Biochemist: The target is the N-terminal domain-containing protein of type II secretion system protein GspE, from Myxococcia: MNEQQKQELMNWLPEEMRSEEILEQKAEAVGFSLQEYYEILWHAFLESYINEERLLRGADEQALALVPLSLSQRFGILPIDYVEERKFLVIAALHRPTHEEDEFMRTLYKHIPVHDIKLFWARPEAFAKAQALNYQQDI

The starting binder is an antibody Fv: VH: EVQLVESGGGLVQPGGSLRLSCAASGFTISDEYMSWVRQAPGKGLEWVASINPYNGNTDYADSVKGRFTISADTSKNTAYLQMNSLRAEDTAVYYCAREEIVTFTADLWGQGTLVTVSS VL: DIQMTQSPSSLSASVGDRVTITCRASQDIRKYLAWYQQKPGKAPKLLIYSASSLQSGVPSRFSGSGSGTDFTLTISSLQPEDFATYYCQQSLEYPLTFGQGTKVEIK

Where do they meet?

Structural biologist: Structures and outcomes here are all computed, with no lab measurement. Binder residues carry HC or LC, numbered sequentially along each chain; the rest are the target's. HC CDR-H2 faces D102, M105, Y109, H115 and D116, CDR-H3 covers V83, R86, F88 and K118, and the LC meets E85 and R86.

Biochemist: Is binding gained or reduced with HC N57H and LC E93Y?

Structural biologist: Reduced, by prediction. HC H57 rests against H115 instead of hydrogen-bonding to its backbone. LC Y93 still lies on E85, but LC L92 loses its backbone bond to R86. Those lost bonds may be the cost.

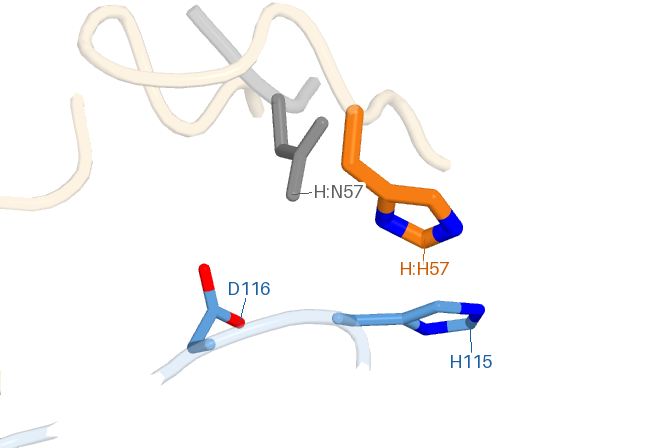
HC N57H near H115 and D116, with the old side chain gray, the new orange and target residues blue. Here and below, any dashes link polar atoms that lie close in one sampled model; the text follows the consensus of the predictions, so the two can differ.

Biochemist: Were the binder to carry HC Y33D and N57R with LC L92Y and L96F, how would it fare?

Structural biologist: Likely far worse than the parent sequence, with no reliable pose. HC Y33 normally hydrogen-bonds to D116, which an aspartate might repel, but any of the four could be responsible.

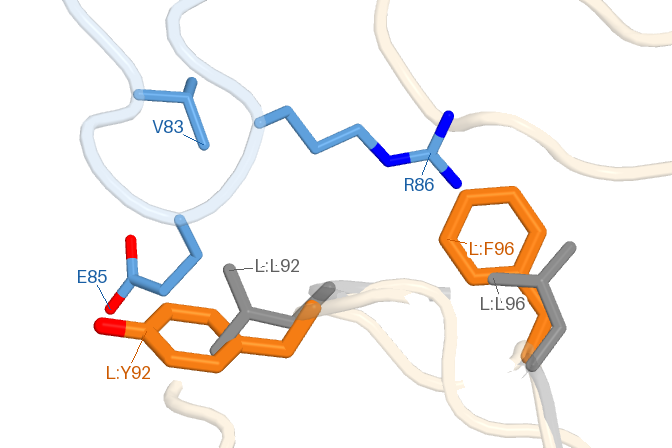
LC L92Y and L96F overlaid on the parent pose near V83, E85 and R86.

Biochemist: Would HC Y33H, I101V and F104Q with LC R30L hurt binding?

Structural biologist: Yes, it's predicted to hurt badly, and the pose is uncertain. The candidate gives up LC R30's salt bridge to E85 and the HC F104 ring that lies across V83, R86 and F88.

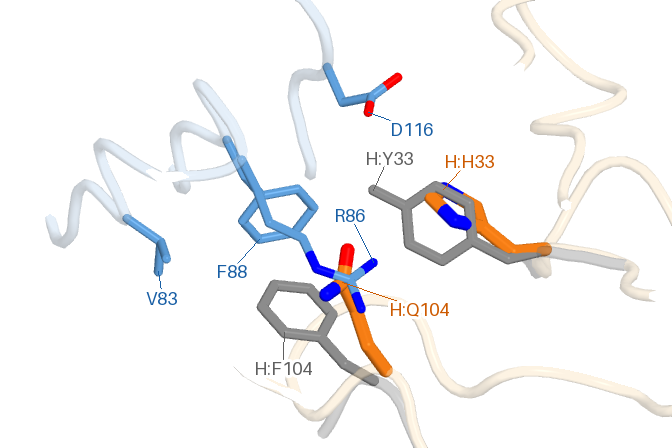
HC F104Q and Y33H overlaid on the parent pose near V83, R86, F88 and D116.

Biochemist: Is binding gained or reduced with HC N57H and V102P?

Structural biologist: Predicted binding is reduced. HC H57 again trades a hydrogen bond for packing, and HC P102 only grazes F88 and V90. HC E99 gains a salt bridge to R86, but HC N55 loses its bond to Y109.

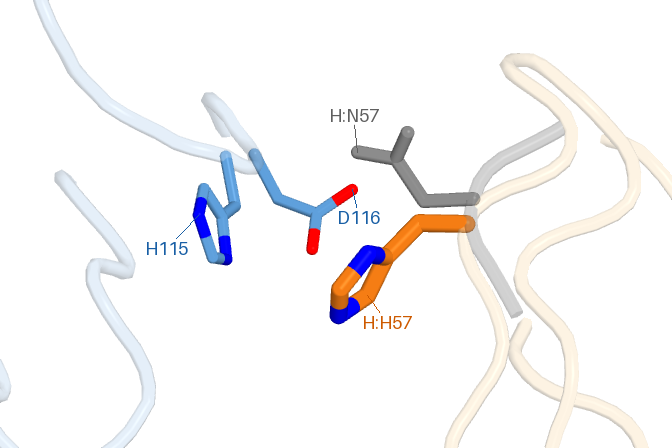
HC N57H beside H115 and D116.

Biochemist: How would a candidate with HC N55Q, N57H and I101K plus LC S91V fare?

Structural biologist: Likely better, and it becomes the parent sequence. HC Q55 keeps the bond to H115's backbone and packs against Y109, giving up bonds to Y109 and D116. HC H57 lies on H115, HC K101 on F88, and LC V91 retains the backbone bond to R86. HC N57H also appears in two weaker candidates, so its companions probably matter.

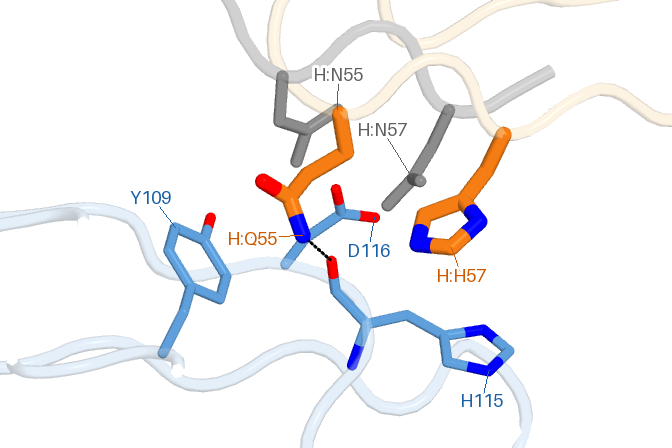
HC N55Q and N57H near Y109, H115 and D116.

Biochemist: Would HC Y33Q and Y54E with LC R30N and L92Y hurt?

Structural biologist: Yes, severely in the prediction, which finds no convincing pose. Glutamate may be a poor replacement for HC Y54 against M105 and Y109, with acidic D102 nearby, and the LC R30 salt bridge goes too.

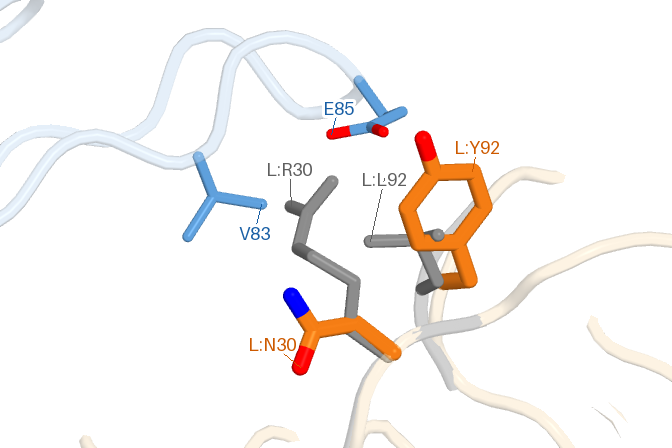
LC L92Y and R30N overlaid on the parent pose near V83 and E85.

Biochemist: Is binding gained or reduced with HC N52S and H57T plus LC E93K and Y94E?

Structural biologist: Neither; it's predicted to be about the same, so the parent sequence stays. HC S52 and T57 both touch H115, but HC N52's bond to D116 and LC Y94's hold on R86 disappear. New contacts, including HC Y54 bonding to D102, may compensate.

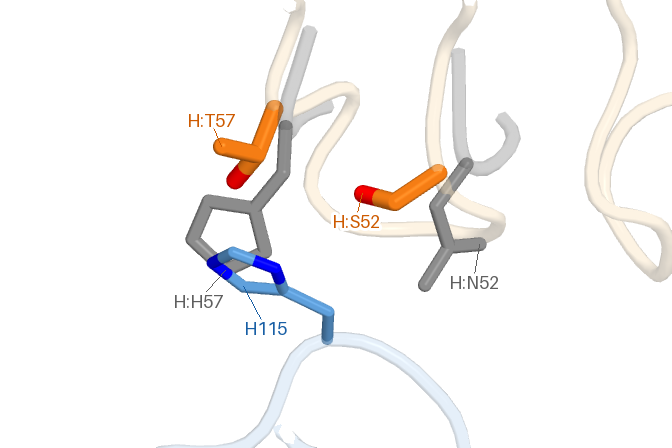
HC N52S and H57T beside H115, with the parent overlaid on the new pose.

Biochemist: Suppose it carries HC Y33Q, V102I and F104V with LC Y94T?

Structural biologist: Likely far worse, with no trustworthy pose. Aromatic rings that cover F88 and R86 give way to smaller side chains, which plausibly leaves that surface poorly filled.

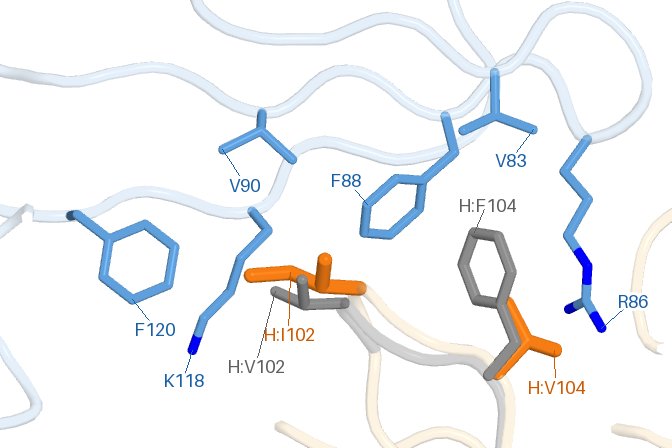
HC F104V and V102I overlaid on the parent pose near V83, R86, F88, K118 and F120.

Biochemist: Would HC Y33I and Y54L hurt?

Structural biologist: No, they're predicted to help, and both enter the parent sequence. HC I33 packs against D116 without tyrosine's hydrogen bond, so that bond looks dispensable. HC L54 shifts from M105 and Y109 to D102, M105 and R106. HC S30 now bonds to D102 and HC N52 to Y109, although HC D31 comes close to D102, acid against acid. Smaller nonpolar side chains may let these loops settle better.

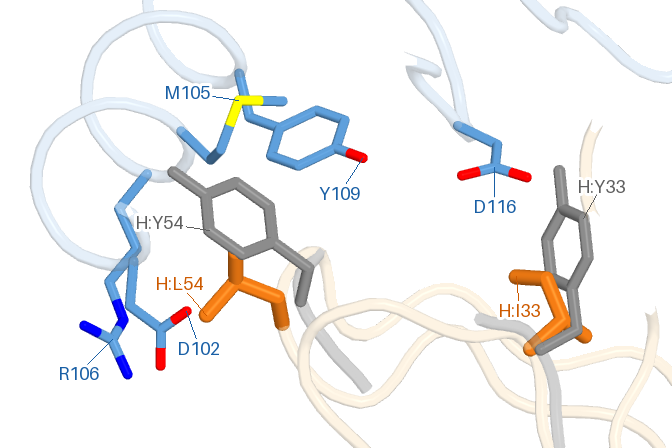
HC Y54L and Y33I near D102, M105, R106, Y109 and D116, with the parent overlaid on the new pose.

Biochemist: Is binding gained or reduced with HC S30N and F104P plus LC L92F and L96T?

Structural biologist: Greatly reduced in the prediction, with no dependable pose. Proline probably cannot span V83, R86 and F88 as HC F104 does, though HC S30's bond to D102 and LC L92's packing on E85 are also at stake.

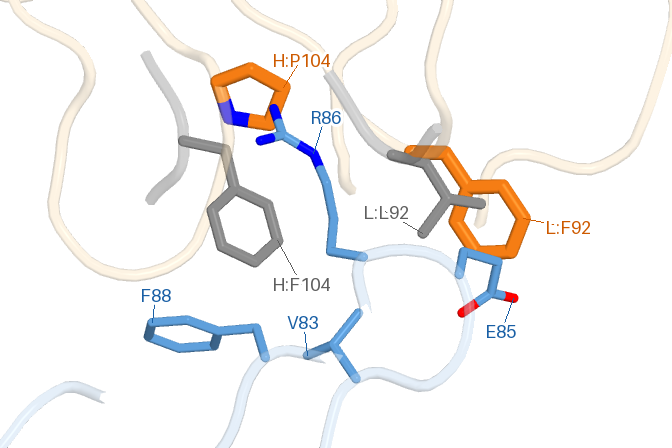
LC L92F and HC F104P overlaid on the parent pose near V83, E85, R86 and F88.

Biochemist: How would it fare with HC K101L and LC R30Q?

Structural biologist: Likely worse. In the current parent sequence, HC K101 forms a salt bridge with D116 and a bond to I117's backbone; leucine keeps only the packing on F88, D116 and K118. LC Q30 hardly reaches E85. Both substitutions remove a positive charge facing an acid, the probable cost.

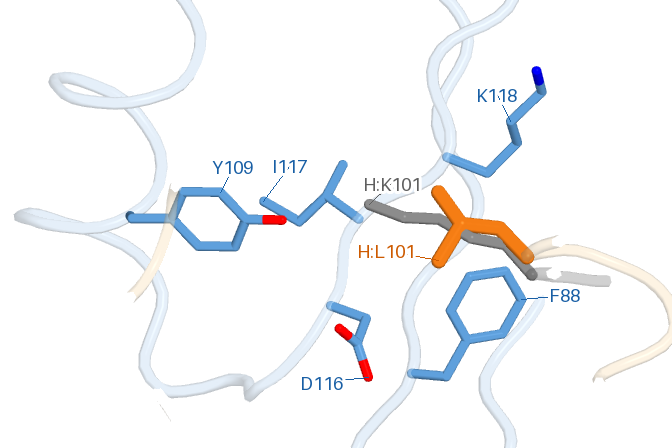
HC K101L near F88, Y109, D116, I117 and K118.

Biochemist: Would HC D31N and E32K hurt?

Structural biologist: No, they should improve predicted binding, and this becomes the parent sequence. Neither new residue holds a steady contact, but HC D31's like-charge clash with D102 is gone, and HC V102 gains packing on F88. Relief of repulsion is a reasonable inference.

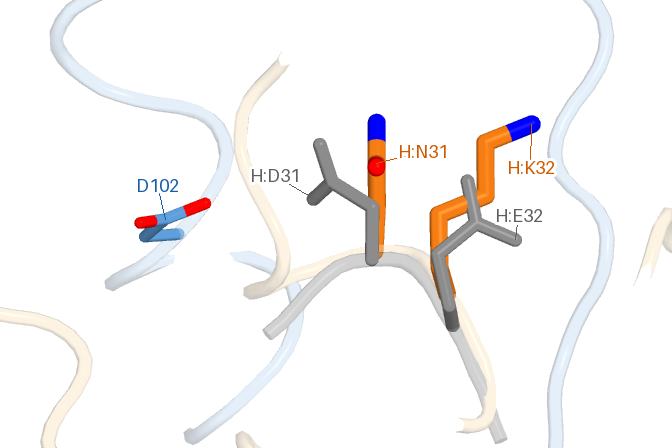
HC D31N and E32K near D102.

Biochemist: Is binding gained or reduced with HC F104V and LC L92K?

Structural biologist: Sharply reduced, by prediction. HC V104 reaches R86 but no longer V83 or F88. LC K92 only brushes E85 and R86, and LC V91 loses its backbone bond to R86. Both substitutions appear to loosen the same patch.

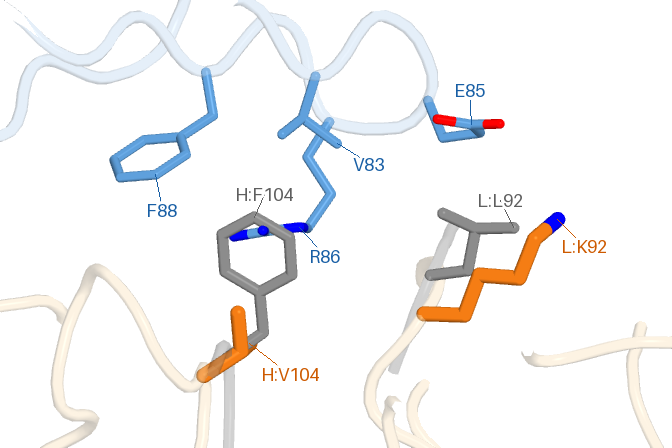
HC F104V and LC L92K near V83, E85, R86 and F88.

Biochemist: Were it to carry HC K101E and F104Y, how would it fare?

Structural biologist: Likely worse. HC E101 forms a salt bridge with K118 but gives up F88, D116 and I117. HC Y104 keeps R86 and F88 yet loses V83, perhaps because its hydroxyl suits that nonpolar spot poorly.

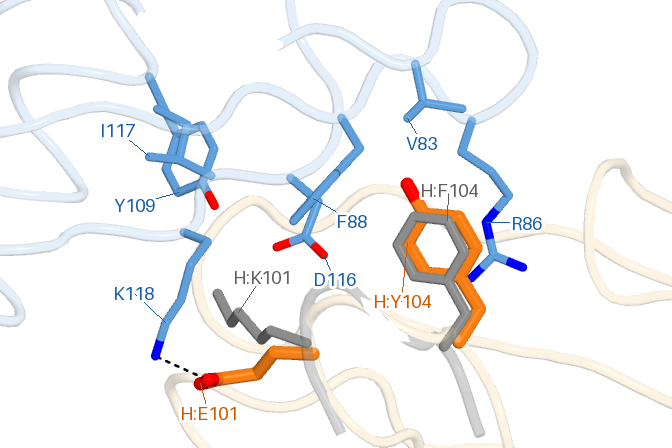
HC K101E and F104Y near V83, R86, F88, Y109, D116, I117 and K118.

Biochemist: Which design comes out best overall?

Structural biologist: The one carrying HC D31N, E32K, Y33I, Y54L, N55Q, N57H and I101K with LC S91V. It is predicted to bind far better than the start, in a confident pose: VH: EVQLVESGGGLVQPGGSLRLSCAASGFTISNKIMSWVRQAPGKGLEWVASINPLQGHTDYADSVKGRFTISADTSKNTAYLQMNSLRAEDTAVYYCAREEKVTFTADLWGQGTLVTVSS VL: DIQMTQSPSSLSASVGDRVTITCRASQDIRKYLAWYQQKPGKAPKLLIYSASSLQSGVPSRFSGSGSGTDFTLTISSLQPEDFATYYCQQVLEYPLTFGQGTKVEIK

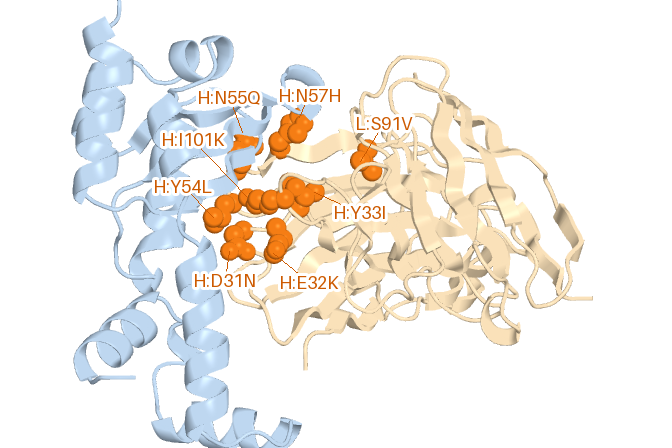
The final complex, with the target pale blue, the binder pale orange and substituted side chains as orange spheres.

Biochemist: So what does this target want?

Structural biologist: The predictions favor phenylalanine at HC 104 over V83, R86 and F88, lysine at HC 101 reaching D116, and arginine at LC 30 with leucine at LC 92 against E85. They also favor aliphatic side chains at HC 33 and 54, and hydrogen-bonding ones at HC 52, 55 and 57 around Y109 and H115. They disfavor acids near D102, polar replacements at HC 33, and shrinking HC F104. Because substitutions always come in groups, each single-position preference remains an inference.